User: The target is carboxymuconolactone decarboxylase from Alphaproteobacteria.

Target sequence: MARVAMVPPDSTDSAVRKVYDHVLKQWGRISNFSRVLAHQPAALMGWALPNDAIRLGNVKADPDYVKIQQLVIIKTSALNCSAYCMSHNVPLGRKVGLSEAQIKAAQGQDYMASPDLDDRQKAAVRWAEAVTRMTARDDDEAFAAMKRHFTEKQIVELTVFCGMWNYSNRLCEALHVDLERPDKRIEFQEG

Starting nanobody: QVQLVESGGGLVQAGGSLRLSCAASGFTGSINIMAWYRQAPGKEREWVAAIENIFLLPRYADSVKGRFTISRDNAKNTVYLQMNSLKPEDTAVYYCNVLKFIRGFDGIDYWGQGTQVTVSA

This is the structural model for those sequences.
């Protein structure tokens, strides 16, 4: 049970409506995370805009990098033991083309030895771990690996995702955000 | 019914310009990404440009950067491709593509029938 009431998807509060319309436009649903965060509509919008823009900006241009974005999110969520964020981002990993072996490797501690991740993917997962554990400041090897495989823009984007999912993981755990059950999908609202 | 109607193709000399349009109709709700692909004879279809619906930020394949400009008009659900400094290697059928998400990144791609662009030397 969530520690706070979840704002209804059909709320008529004008500030809530603006942010819910954005979320529906981009994702076709309003998640329980969004319904908790919607108590402060500006916080929900501030989270959604950078997440959505970075993801959408690469879907067509660089599908392999979109897979890496999901590996970073999955690793961050696994390290923070966020069942909620995993429940969303593991299925998203499948949809962007990650194999089950790649998803499992990212969730585990032995990913650097995995035959299922290439060096570029390993660099990103290692970076997500370093950022999450707050060791990245002095981890010159992890950063050197990032520089070998990613542009400066991509390094910033992946680091932003590490930060954002550390944010989301902590919010979901602290407020006991309920899992969406597979048979109780959030209804899509059209126009 | 969902329809994507491309226009603006044709024959042009190298160095010339063309502007492609694609009008999307029959969609309920928002279109997340509008894009252009092309397919030259004997080659696989390749991505050319895309534009998302949040900040209208364009992305381009390396082969067209600096020469092509994508834009979209959300009120008309129309995407444009301004093609300048055309080269013979730009000769292809150009396809409009739209992506609409229905559940997170679980989206449906829709394709137009294509419009021929021919660039003569």
């Amino acid at each position: 049970m969530a520690r706070v009431a979840m704002v209804p998807p059909d709320s008529t509060d004008s500030a809530v409506r603006k942010v819910y319309d954005h979320v529906l436009k981009q994702w076709g649903r309003i998640s329980n995370f969004s319904r908790v965060l919607a108590h402060q509509p500006a916080a929900l919008m501030g989270w959604a805009l950078p997440n959505d823009a970075i993801r959408l900006g690469n879907v067509k241009a660089d599908p392999d990098y979109v897979k890496i974005q999901q590996l970073v999110i999955i690793k961050t969520s696994a390290l923070n033991c966020s069942a909620y964020c995993m429940s969303h981002n593991v299925p998203l990993g499948r949809k962007v083309g990650l194999s089950e072996a790649q998803i499992k490797a990212a969730q585990g501690q032995d990913y650097m030895a995995s035959p299922d991740l290439d060096d570029r993917q390993k660099a990103a997962v290692r970076w997500a771990e370093a950022v999450t554990r707050m060791t990245a400041r002095d981890d010159d090897e992890a950063f050197a690996a990032m520089k070998r495989h990613f542009t400066e823009k991509q390094i910033v984007e992946l680091t932003v995702f590490c930060g954002m999912w550390n944010y989301s993981n902590r919010l979901c755990e602290a407020l006991h955000v309920d899992l969406e059950r597979p048979d109780k999908r959030i209804e899509f609202q059209e126009g | 019914q969902v329809q994507l109607v491309e226009s603006g193709g044709g024959l042009v000399q190298a160095g010339g310009s063309l502007r492609l349009s694609c009008a999307a109709s029959g969609f309920t709700g928002s279109i997340n990404i509008m894009a252009w692909y092309r397919q030259a004879p004997g080659k696989e279809r390749e991505w050319v440009a895309a534009i998302e619906n949040i900040f209208l930020l364009p992305r381009y394949a390396d082969s067209v950067k600096g020469r092509f400009t994508i834009s979209r008009d959300n009120a008309k659900n129309t995407v444009y491709l301004q093609m300048n400094s055309l080269k013979p290697e730009d000769t292809a059928v150009y396809y409009c593509n739209v992506l609409k998400f229905i559940r997170g990144f679980d989206g449906i791609d829709y394709w137009g029938q294509g419009t021929q662009v021919t660039v003569s030397a």

Reply: Every structure and effect on binding described here comes from computation, not experiment.

User: Suppose I introduce I33V+L56N+R103A. Binder I33 rests against target L56, V59 and K60, binder L56 has no steady partner, and R103 lies against target R29. What happens to binding?

Reply: Predicted binding increases, making this the running best. V33 keeps target L56 and K60, N56 stays free, and A103 forms a backbone hydrogen bond with target W27. Removing a positive charge beside target R29 may help, though no swap can be credited alone.

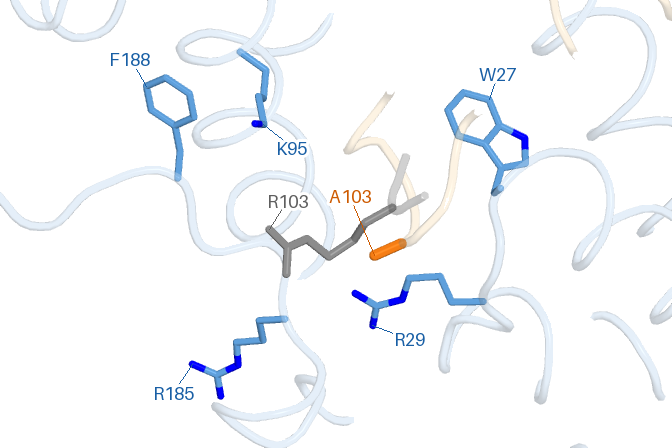
R103A near target W27, R29 and K95, with the old side chain gray, the new one orange and target residues blue. These views use one predicted model apiece and draw its polar contacts as dashes; the text follows the consensus of the predictions, so the two can differ.

User: What would you expect from S30G+N32R? In CDR1, S30 grazes target K25 and Q26, while N32 hydrogen-bonds to target Q26, backbone included, and touches target L56.

Reply: Probably much weaker binding. G30 only brushes target K25, and R32 still bonds to Q26 but loses its backbone and L56. Binder N53 also loses its bond to Q26. Arginine may be too long for this compact polar cluster.

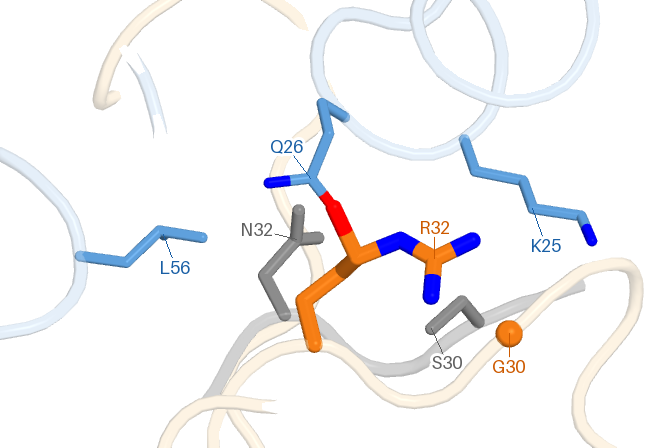
S30G+N32R with target K25, Q26 and L56.

User: In CDR2, N53 hydrogen-bonds to target Q26. Does N53Q give better affinity than the running best?

Reply: No, poorer predicted affinity. Q53 bonds to target K25 instead, and binder N32 leaves target L56. The extra methylene probably carries the amide past its preferred partner.

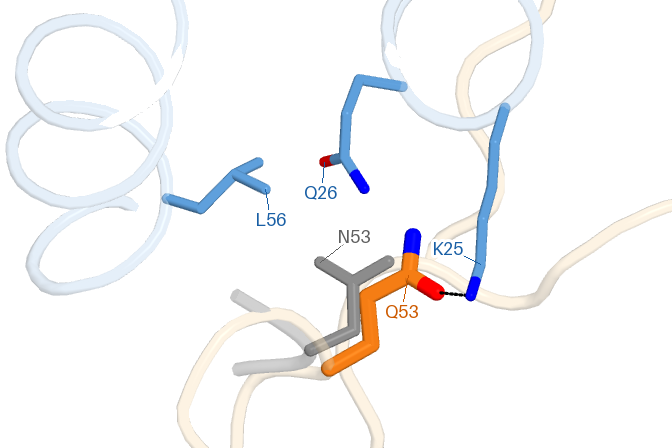
N53Q with target K25, Q26 and L56.

User: In CDR3, F105 nestles against target W27 and L92. Will F105T let the binder engage more strongly?

Reply: No, far less strongly in the prediction. The binder cannot be placed reliably, so its new contacts are unknown. Small, polar threonine probably cannot cover the hydrophobic surface that the ring occupies.

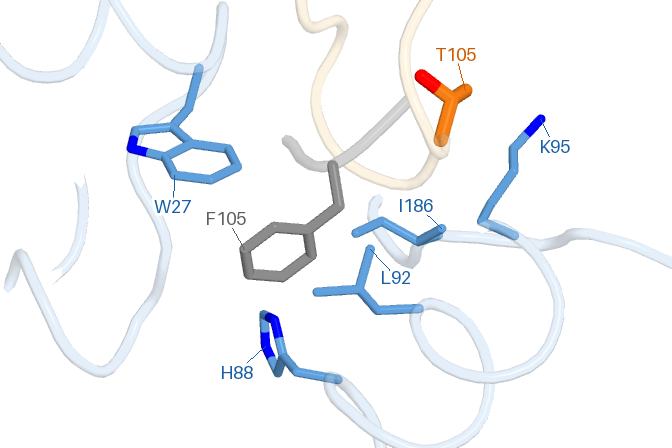
F105T, overlaid on the earlier pose, with target W27, L92 and K95.

User: Does K100Q+A103F bind more tightly or more loosely? Binder K100 skims target K25, and A103 has its backbone bond to target W27.

Reply: Neither; it is predicted to bind about as well, so the running best stands. Q100 has no stable contact, and F103 merely grazes target W27 and R29. New CDR2 packing against target H22 and L49 may offset the lost backbone bonds to W27 and Q26.

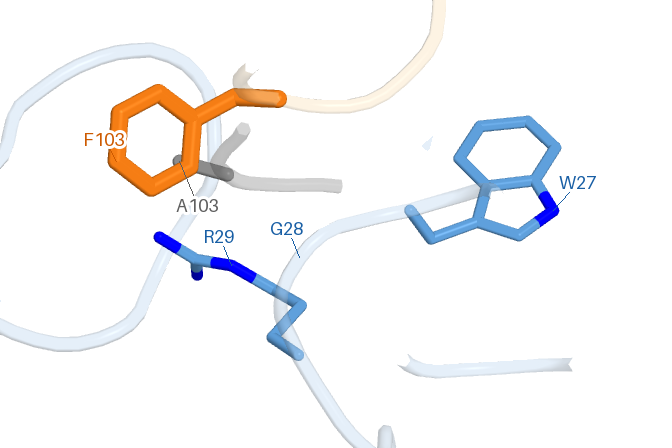
A103F with target W27, G28 and R29.

User: Binder N97 hydrogen-bonds to target K60, and G104 pairs backbones with target W27. What happens with N97P+G104D?

Reply: Computed binding decreases sharply, and no dependable bound arrangement emerges. Proline removes the amide that holds target K60, while aspartate adds bulk and charge where the loop may need glycine's flexibility. Either could be responsible.

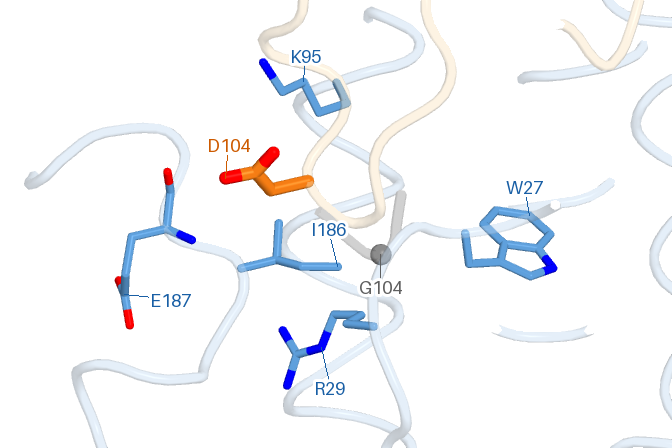
G104D, overlaid on the earlier pose, with target W27, R29 and K95.

User: What should I expect from I54F+F105L? Binder I54 sits among target Q26, D52, A53 and L56, and F105 against target W27 and L92.

Reply: Probably a large loss of binding. F54 reaches target H22 and L49 but leaves L56, as do binder N32 and V33. L105 meets target R55, L92 and V96 but misses W27. A bulkier 54 may displace CDR1, and leucine may replace the aromatic ring poorly, but the effects cannot be separated.

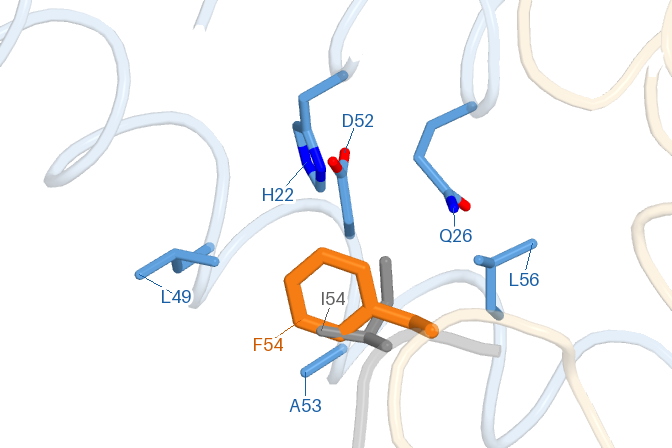
I54F with target H22, Q26, L49, D52, A53 and L56.

User: Binder S30 lightly touches target K25 and Q26. Binder R59 hydrogen-bonds to target N58 and the G57 backbone, near the like-charged K153. Does S30N+R59K improve affinity?

Reply: Yes, predicted affinity is better, and this becomes the running best. N30 lies against target K25, bonds to its backbone and hydrogen-bonds to Q26. K59 keeps arginine's bonds and touches target A61, still near K153. The added polar contacts at 30 plausibly contribute.

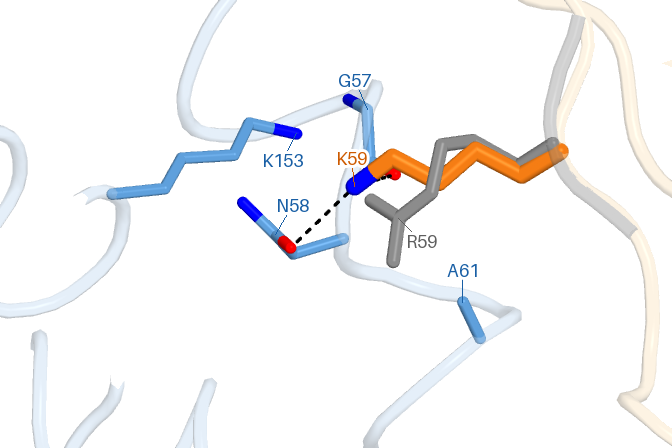
R59K with target G57, N58, A61 and K153.

User: With N30 now holding target K25 and Q26, will the reversal N30S engage the target more strongly?

Reply: No, less strongly, as modelled. S30 retains the contacts with target K25 but lacks the Q26 bond. This isolates a benefit of asparagine, whose amide probably reaches where serine's hydroxyl cannot.

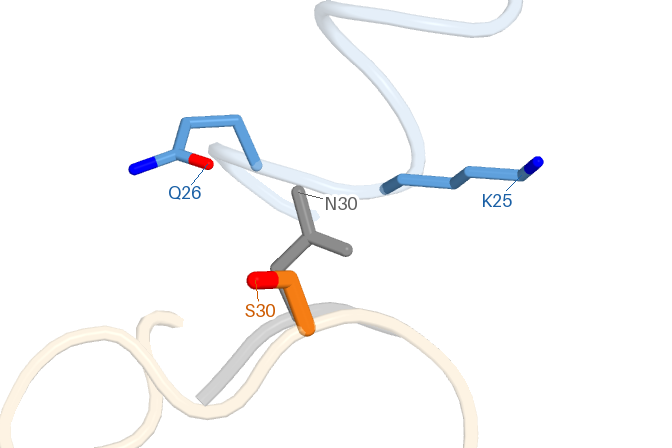
N30S with target K25 and Q26.

User: Is N30Q+F105H tighter or looser than the running best? There, N30 bonds to target K25 and Q26, and F105 contacts target W27, N51, R55 and L92.

Reply: Much looser, by prediction. Q30 touches target K25 without the hydrogen bonds, H105 finds no lasting partner, and binder G104 loses its bond to target W27. Glutamine may be too long, and histidine too polar for its patch.

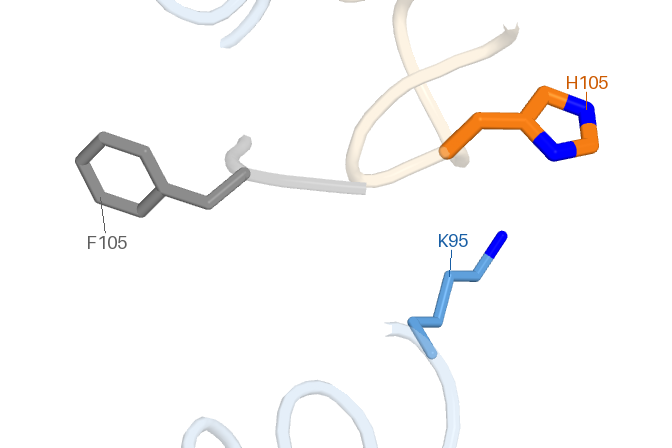
F105H, with the old binder overlaid on the new pose, near target K95.

User: Binder I54 contacts target D52, A53 and L56, while A103 brushes target W27, R29 and I186. What does I54F+A103H do to binding?

Reply: Predicted binding falls steeply. H103 leans on target R29, and F54 again reaches target H22 and L49 while binder N32 and V33 lose target L56. That recurrence suggests the ring disturbs CDR1, although I54F is never tested alone.

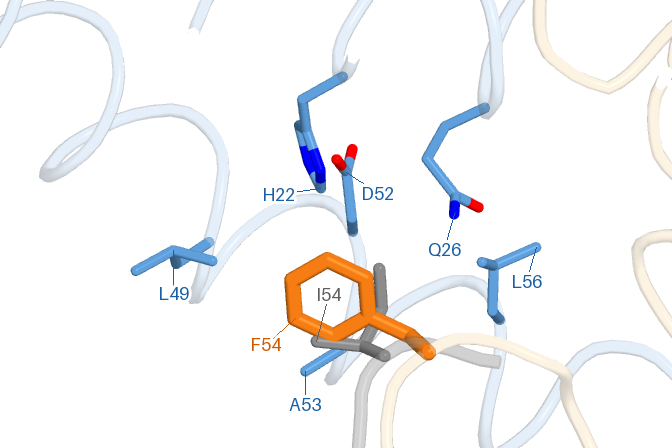
I54F with target H22, Q26, L49, D52, A53 and L56.

User: How would A50M+L99P+I102L affect binding? Binder A50 touches target K60, L99 touches target V59, and I102 skims target W27 and G28.

Reply: It is expected to weaken it greatly. The placement is too uncertain to read contacts from. Methionine might crowd target K60, or proline might distort the base of CDR3.

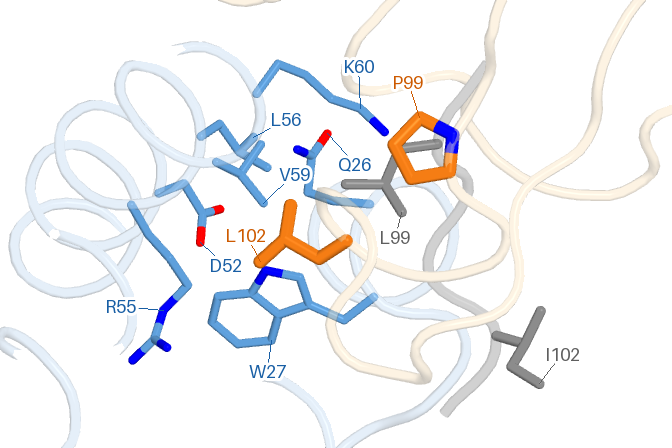
L99P+I102L, overlaid on the earlier pose, with target W27, L56, V59 and K60.

User: Does I54V+K59F give better affinity? Binder I54 rests on target D52, A53 and L56, and K59 bonds to target G57 and N58 beside A61.

Reply: No, far poorer computed affinity. V54 trades target L56 for L49. F59 lies against target G57 and A61 without hydrogen bonds, and binder N30 loses its bonds too. Losing the donor at 59 is a plausible cause, but valine may share the blame.

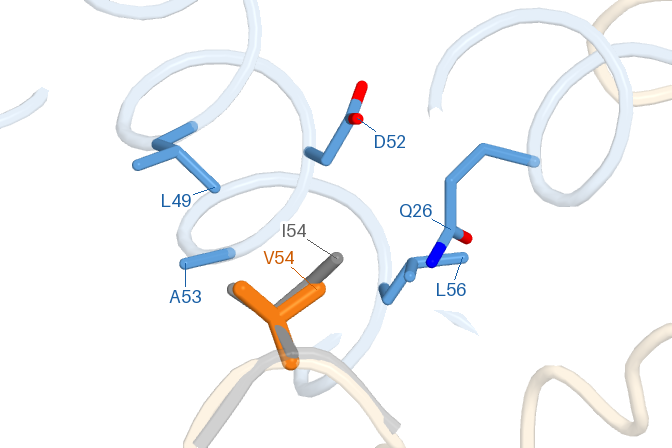
I54V with target L49, D52, A53 and L56.

User: Binder I102 makes only glancing contact with target W27 and G28. Will I102F engage more strongly?

Reply: Yes, more strongly in the prediction, giving a new running best. F102 meets target G191 at the chain's end, and binder N30 and I54 settle against target Q26. The ring's reach may help, but other contacts disappear, including binder G104's bond to target W27, so the explanation is incomplete.

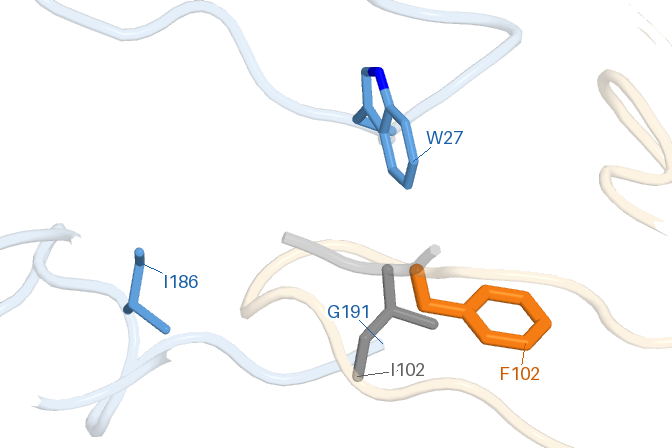
I102F with target W27, I186 and G191.

User: Does F55I+K59T bind more tightly or more loosely? Binder F55 covers target L49 and A53, and K59 bonds to target G57 and N58.

Reply: More loosely, as modelled. I55 has no consistent contact, and T59 scarcely reaches target G57. Both side chains are probably too short to do their predecessors' jobs.

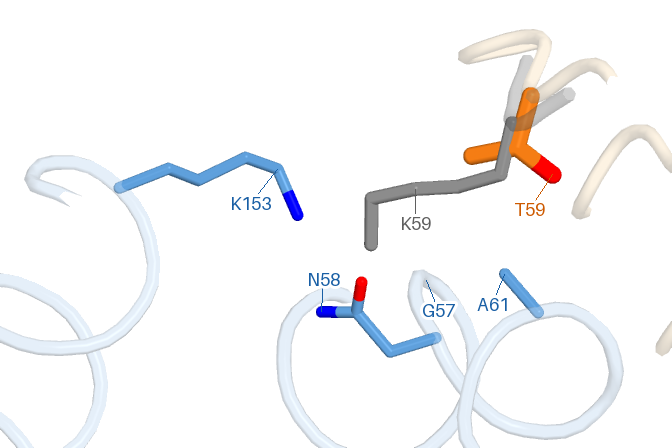
K59T with target G57, N58, A61 and K153.

User: Which design is best overall?

Reply: The one carrying S30N+I33V+L56N+R59K+I102F+R103A. It is predicted to bind far better than the start, with a confidently modelled interface.

Final sequence: QVQLVESGGGLVQAGGSLRLSCAASGFTGNINVMAWYRQAPGKEREWVAAIENIFNLPKYADSVKGRFTISRDNAKNTVYLQMNSLKPEDTAVYYCNVLKFFAGFDGIDYWGQGTQVTVSA

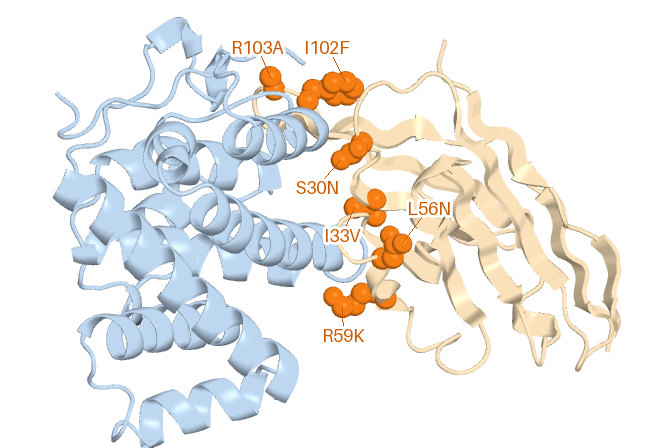
The final complex, with the target pale blue, the binder pale orange and side chains that differ from the start as orange spheres.

User: What does this target want from a binder?

Reply: The predictions favor short amides at binder 30, 32 and 53, hydrogen-bonding around target K25 and Q26. Along the target helix from L49 to N58, they favor isoleucine at binder 54, an aromatic ring at 55 and a long hydrogen-bond donor at 59, though that evidence comes from combined swaps.

In CDR3, they favor phenylalanine at 105 against target W27 and L92, and another at 102, with alanine and glycine between them offering backbone bonds. The best design also keeps binder N97 and D109 on target K60, and a salt bridge from binder D106 to target K95, though neither aspartate is tested.

The clearest things to avoid are a small polar residue at 105, a longer amide at 53 and serine at 30. Designs with phenylalanine at 54, arginine at 32, or proline at 97 or 99 also fare poorly in the predictions, always alongside other swaps.